# Side-chain edits in a minibinder designed against RlpA

A loop phenylalanine, with arginines nearby, distinguishes the chosen site on the bacterial endolytic peptidoglycan transglycosylase RlpA. All structures here are modeled, and every binding effect is predicted rather than measured.

Target sequence: MRRLTALLMLSGLLAGCSGLPFGGGVPGDYRAEGKASYYGKAHHGNKTASGERFDQNALTAAHRTLPFGTRVKVTNLNNDRSVVVRINDRGPFARGRIIDVSRKAAESLDMIRSGVVPVRVESLK

Starting 63-residue binder: MKYKGKIGDNLPIEFDEEPKKDEFGDLIVPAKVKFQGKWYYDHMTEEEFRSQLSEEAVEAVLQ

A model of the two together, with the target as the first chain:
């Protein structure tokens, strides 16, 4: 049986995660596919939406709606590399882009040269 | 140069800073976007900017 959980995320409803994989009644299981980019060096030291300073060497990311502090696994679908990041900022808002990761995370994903890659983003416990 | 437009699900977006180049020479367009009542900093790649904003925006911001 194919998982249709990603399609439910497109509805944009409140936490469109209806406990599909196995978290019945445990909202907040997040899974989505889209594009990721990374923050450039020029953003280092700037305040994020959480109030933390952006540190390009920390494993962090921006997401539109996930709570600050949420940990997610980001998988680069071009090469199957993955990394865990913590959400501490808001955005991105360009159509099709669902997460922006720190430079350190982008290095782990081998996406520095390409700049923008297709990813899968999944929450962790 | 200041330019005001819309992005995504009709979100206000403003371009108040000059485009910048990253370490590979690729253009990055700084922006701020209003989402759920608050303004956030964001950026757009050149491809995203050209494909998601109007020709008027391209002329005003990218020259």
């Amino acid at each position: 049986m194919r998982r249709l959980t990603a399609l439910l995320m497109l509805s944009g409803l409140l936490a469109g995660c209806s406990g599909l994989p196995f978290g019945g009644g445990v909202p907040g299981d997040y899974r989505a596919e889209g594009k990721a980019s990374y923050y450039g060096k020029a953003h280092h030291g700037n305040k994020t939406a959480s109030g933390e300073r952006f540190d390009q060497n920390a494993l962090t990311a921006a997401h539109r709606t996930l709570p600050f502090g949420t940990r997610v696994k980001v998988t680069n679908l071009n090469n199957d590399r993955s990394v865990v990041v913590r959400i501490n900022d808001r955005g991105p808002f360009a159509r099709g882009r669902i997460i922006d990761v720190s430079r350190k995370a982008a290095e782990s994903l081998d996406m520095i040269r390409s700049g923008v890659v297709p990813v899968r983003v999944e929450s962790l416990k | 140069m200041k330019y005001k437009g819309k992005i995504g699900d009709n979100l206000p977006i403003e371009f108040d800073e000059e485009p910048k180049k990253d370490e590979f020479g690729d253009l990055i367009v700084p922006a701020k976007v209003k989402f759920q009542g608050k303004w956030y900093y964001d950026h757009m790649t050149e491809e995203e900017f050209r494909s998601q904003l109007s020709e008027e925006a391209v002329e005003a911001v990218l020259q």

Several binder strands meet this phenylalanine, Phe93, while acidic binder residues pair with target Arg97 and Arg103. The starting design is the running best until a candidate improves on it, and only improving edits are carried forward.

## 1. I7L

Binder Ile7, in the first strand, rests against target Phe93. The I7L variant does essentially nothing to predicted binding relative to the running best. Leucine keeps the contact, probably because it is similar in size and hydrophobicity.

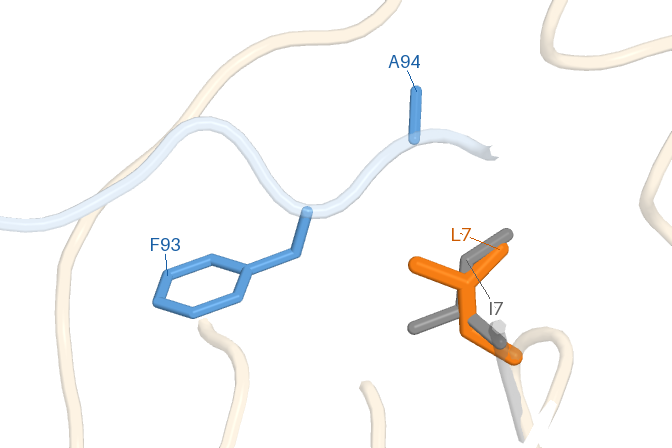
I7L beside target Phe93 and Ala94, with the old side chain gray, the new one orange and target residues blue. Here and below, any dashes link polar atoms that lie close in one sampled model; the text goes by what most predictions agree on, which may be fewer bonds.

## 2. E23V

Binder Glu23, in a loop, forms a salt bridge with target Arg103. With E23V, the predicted direction of binding is downward. Valine finds no lasting target contact, suggesting that the lost charge pair matters.

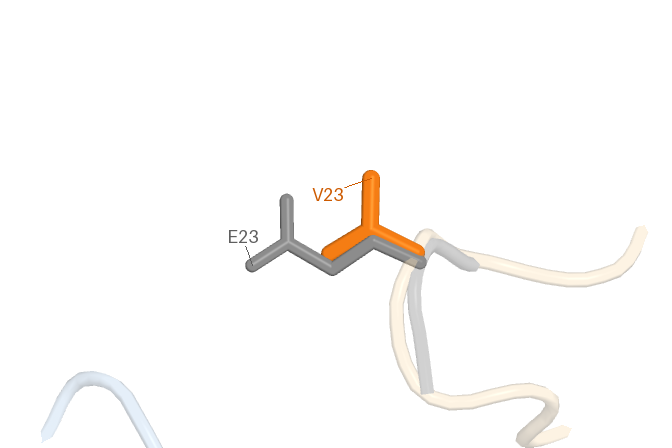
E23V, with the old binder laid onto the new pose and no target residue near enough to draw.

## 3. I7F

I7F puts an aromatic ring where binder Ile7 meets target Phe93. Predicted recognition of the target is poorer than in the running best. The ring touches target Phe93 and Ala94, and binder Asp9 gains a salt bridge with target Arg64. However, binder Asp42 and His43 lose their respective links to target Arg97 and Ser37, so the added bulk may shift the interface.

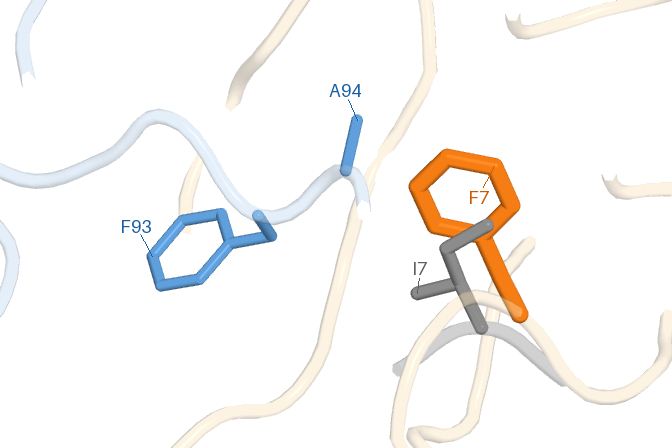
I7F beside target Phe93 and Ala94.

## 4. D42Y+Q52F

Binder Asp42, in the fifth strand, lies against target Pro92 and Phe93, hydrogen-bonds to the Phe93 backbone and pairs with Arg97, close to the like-charged Asp100. Binder Gln52, in the first helix, contacts target Ala94 and Arg95 and hydrogen-bonds to the latter's backbone. D42Y+Q52F is predicted to be strongly detrimental to binding. No reliable pose emerges, and this candidate cannot separate the two edits.

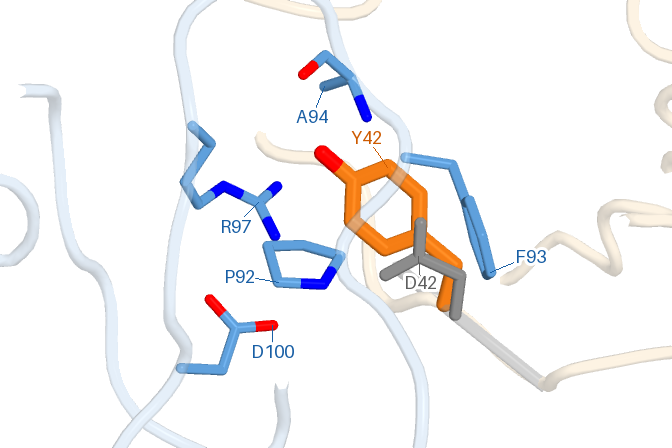
D42Y laid onto the earlier design's pose, near target Pro92, Phe93, Arg97 and Asp100.

## 5. Y40W

Binder Tyr40, in the fifth strand, fits against target Ala49, Arg90 and Phe93. The Y40W variant reduces predicted binding relative to the running best. Tryptophan touches the same residues, so the contacts do not explain the decline.

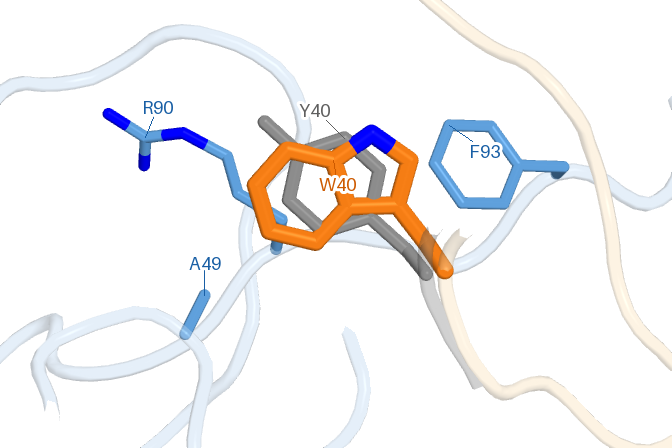
Y40W among target Ala49, Arg90 and Phe93.

## 6. D42P

D42P replaces the binder aspartate that engages target Arg97 and the Phe93 backbone. Predicted binding moves sharply downward. The binder cannot be placed with confidence. Proline lacks an amide hydrogen and constrains the backbone, so it may distort the strand.

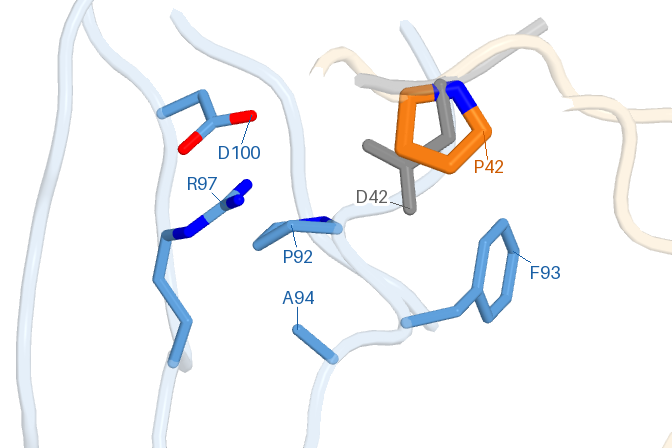
D42P laid onto the earlier design's pose, near target Pro92, Phe93 and Arg97.

## 7. E48F

Binder Glu48, in the first helix, contacts target Ala94 and forms a salt bridge with Arg97. In the E48F variant, modeled recognition is far poorer than in the running best. The pose is uncertain, but a bulky, uncharged ring is plausibly a poor substitute for the arginine's acidic partner.

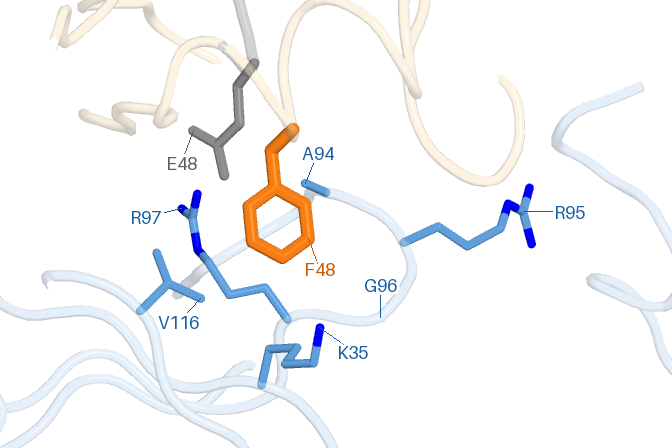
E48F near target Ala94, Arg95 and Arg97.

## 8. E23P+D42G

Binder Glu23 and Asp42 pair with target Arg103 and Arg97, respectively. E23P+D42G is expected to be highly detrimental to binding. There is no dependable pose to inspect. Losing both acids, constraining the loop with proline and loosening the strand with glycine could all contribute.

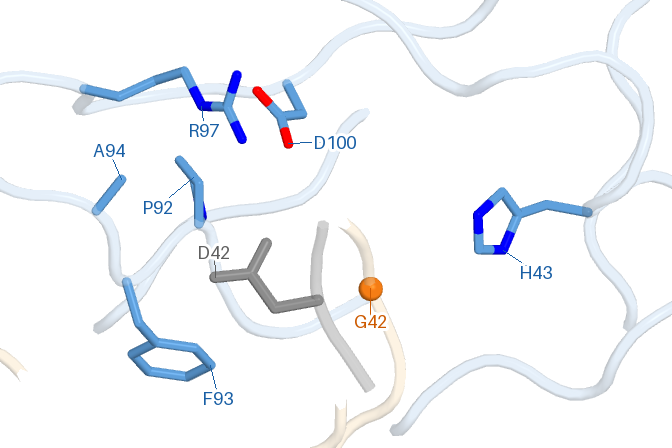
D42G near target Pro92, Phe93, Arg97 and Asp100.

## 9. H43I

Binder His43, in the fifth strand, hydrogen-bonds to target Ser37 and, through its backbone, to Arg97. The H43I variant lowers predicted binding. Isoleucine keeps the backbone bond and touches the target's own His43, but this apparently fails to compensate for the lost bond to Ser37.

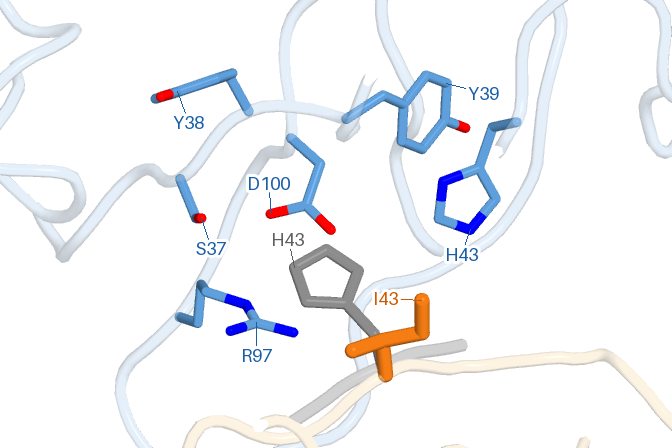
H43I near target Ser37, His43 and Arg97.

## 10. E23M+E48G

These edits remove the binder glutamates paired with target Arg103 and Arg97. For E23M+E48G, the computed direction of binding is steeply downward. No trustworthy pose results. The decline agrees with the earlier single edits at both positions, and glycine may also destabilize the helix.

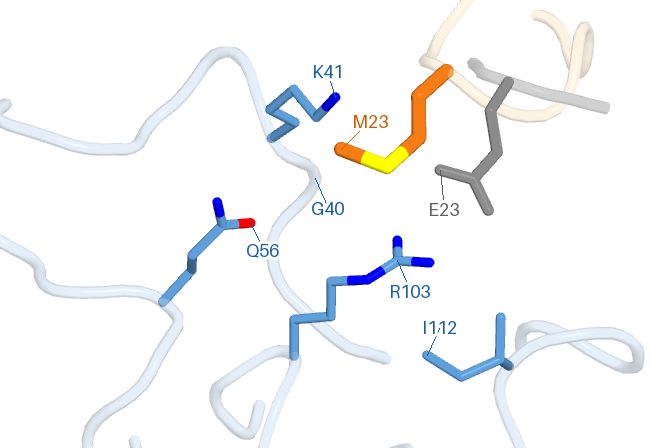
E23M laid onto the earlier design's pose, near target Lys41, Arg103 and Ile112.

## 11. V33I+H43N

Binder Val33, in the fourth strand, touches target Phe93, while binder His43 bonds to target Ser37 and Arg97. In the V33I+H43N variant, predicted recognition is far poorer than in the running best. The placement is unresolved. Isoleucine might crowd Phe93, or asparagine might miss Ser37, but neither effect is isolated.

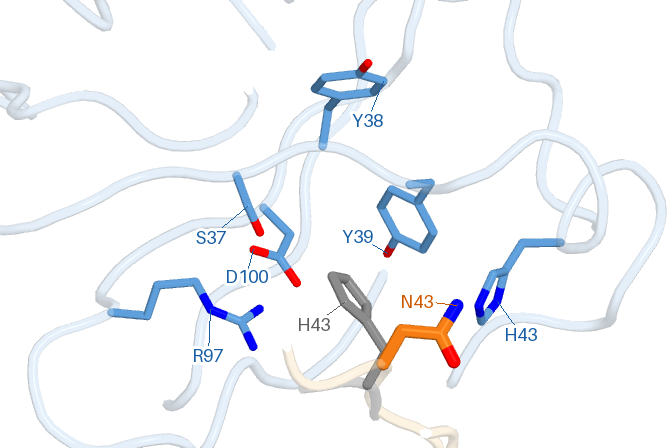
H43N near target Ser37, Tyr39 and Arg97.

## 12. F24D

Binder Phe24, in a loop, lies against target Ile112 and Arg113. F24D is predicted to be detrimental to binding. Aspartate instead hydrogen-bonds to target Tyr38 and pairs with Arg103, while binder Glu23 gains contact with target Lys41. These additions seem to be worth less than the ring's nonpolar packing.

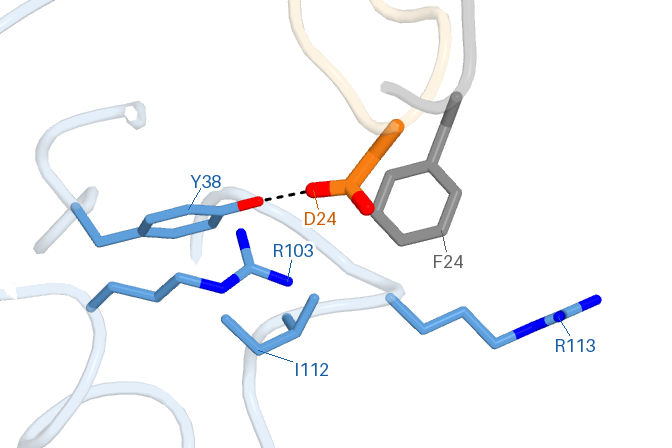
F24D among target Tyr38, Arg103, Ile112 and Arg113.

## 13. F24S+Y40K

Binder Phe24 covers target Ile112 and Arg113, and binder Tyr40 meets target Ala49, Arg90 and Phe93. The F24S+Y40K variant reduces modeled binding. Serine only grazes the old partners, while lysine retains Phe93 and forms a salt bridge with target Asp89. Binder Phe35 trades target Arg64 and Thr65 for Arg90, and binder His43 settles against target Arg97. Lost aromatic packing at either edited position may outweigh the gains.

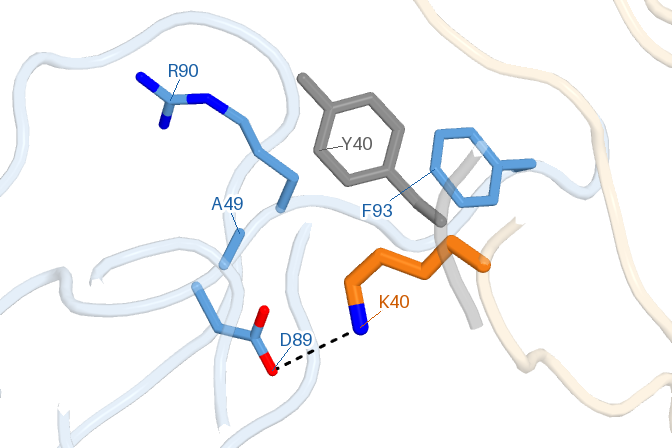
Y40K among target Ala49, Asp89, Arg90 and Phe93.

## 14. D42Y

Here tyrosine alone replaces binder Asp42, which contacts target Pro92, Phe93 and Arg97. With D42Y, predicted binding heads sharply downward. No credible pose is found, perhaps because the ring is too large for this space. The edit is therefore damaging even without Q52F.

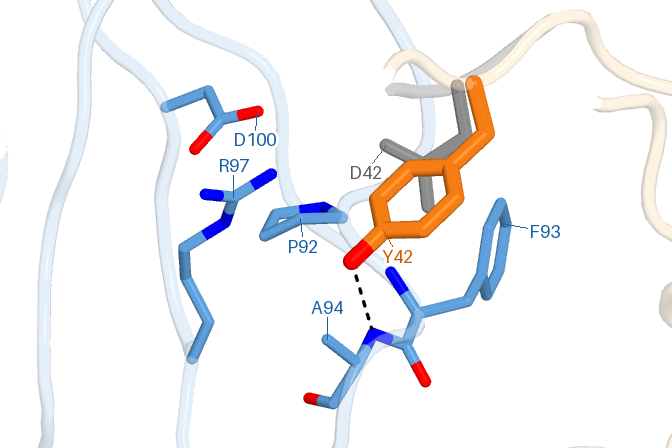
D42Y near target Pro92, Phe93, Arg97 and Asp100.

## 15. D42S+M44F

Binder Asp42 engages target Phe93 and Arg97 near Asp100, while binder Met44, on the same strand, only brushes target Ala94 and Arg97. In the D42S+M44F variant, predicted recognition is greatly improved, and this candidate becomes the running best.

Binder Ser42 gives up the salt bridge but keeps the hydrogen bond to the target Phe93 backbone. Binder Phe44 packs against target Phe93 and Ala94, and binder Tyr41 gains contact with target Tyr39. Serine may relieve repulsion from Asp100 while phenylalanine buries more nonpolar surface, although neither edit can be credited separately.

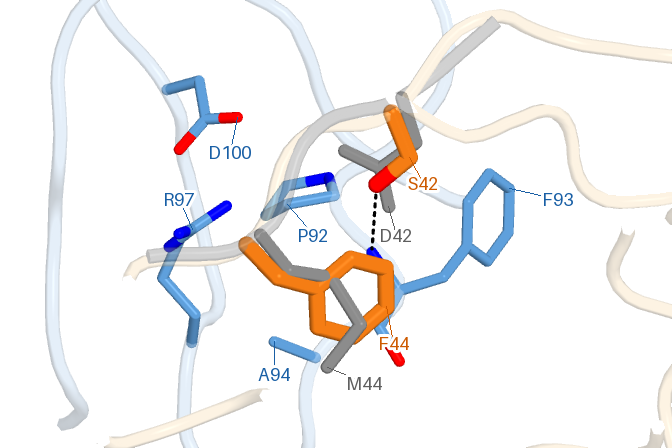
D42S+M44F near target Phe93, Ala94, Arg97 and Asp100.

## 16. F35Y+E48R

Binder Phe35, in the fourth strand, contacts target Arg64, Thr65 and Phe93, and binder Glu48 pairs with target Arg97. F35Y+E48R is predicted to be severely detrimental to binding relative to the new running best. The pose is unreliable. Placing a positive charge beside Arg97 is a plausible cause, though the added tyrosine hydroxyl may contribute.

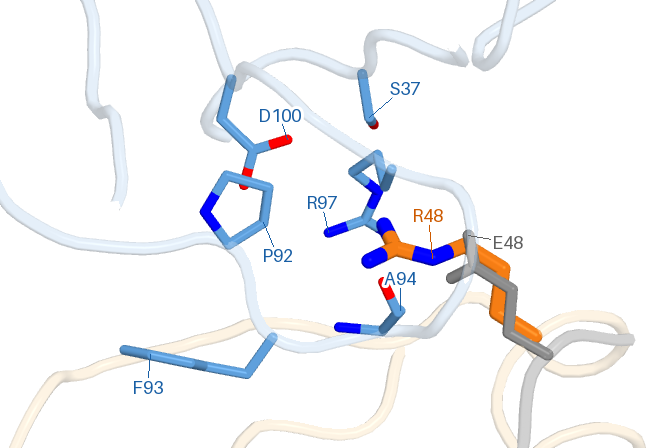
E48R laid onto the earlier design's pose, near target Phe93, Ala94 and Arg97.

## 17. K20E

Binder Lys20, in the third strand, has no persistent target contact. The K20E variant improves predicted binding and becomes the running best. Glutamate only skims target Ala42, and binder Ser42 now also rests against target Phe93. These small changes hardly explain the gain, but a more negative binder may suit this arginine-rich site.

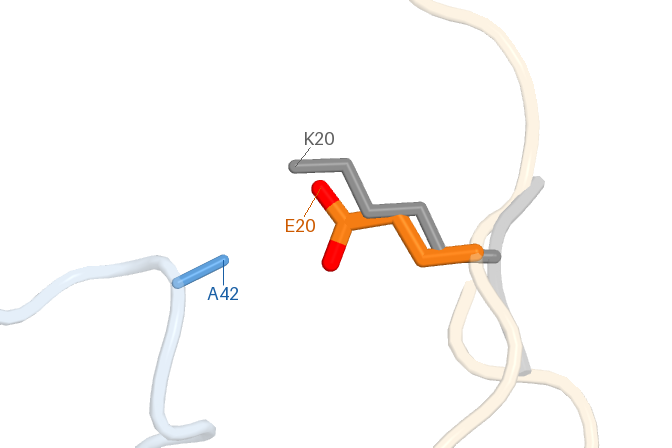
K20E beside target Ala42.

## What the target favors

The best design overall carries K20E+D42S+M44F and is predicted to bind far better than the starting design, with a confidently modeled interface.

Final sequence: MKYKGKIGDNLPIEFDEEPEKDEFGDLIVPAKVKFQGKWYYSHFTEEEFRSQLSEEAVEAVLQ

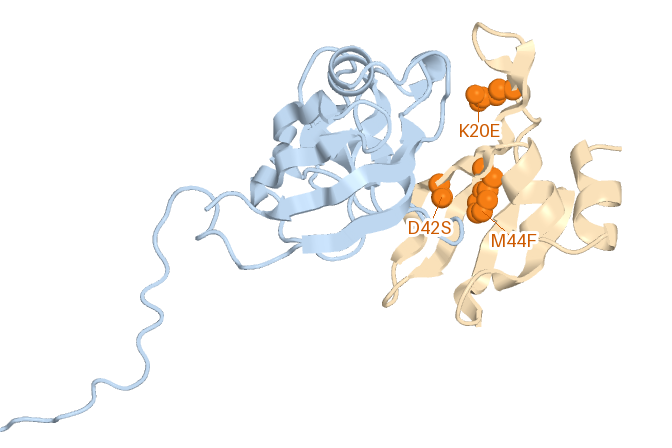
The final complex, with the target pale blue, the binder pale orange and side chains that differ from the start as orange spheres.

The predictions favor a hydrophobic cluster around target Phe93, supplied by binder Leu11, Val33, Phe35, Tyr40 and Phe44, along with an aromatic residue at binder position 24 against target Ile112 and Arg113. Around these patches they favor glutamates at binder positions 23 and 48, facing target Arg103 and Arg97, and histidine at binder position 43 to reach target Ser37. Small, neutral serine at binder position 42 does well in combination with Phe44, and glutamate is preferred to lysine at position 20.

In the binder, the predictions disfavor phenylalanine at position 7, tryptophan at 40, and tyrosine or proline at 42. They also argue against removing the acids at 23 and 48, or trading aromatic packing for new salt bridges.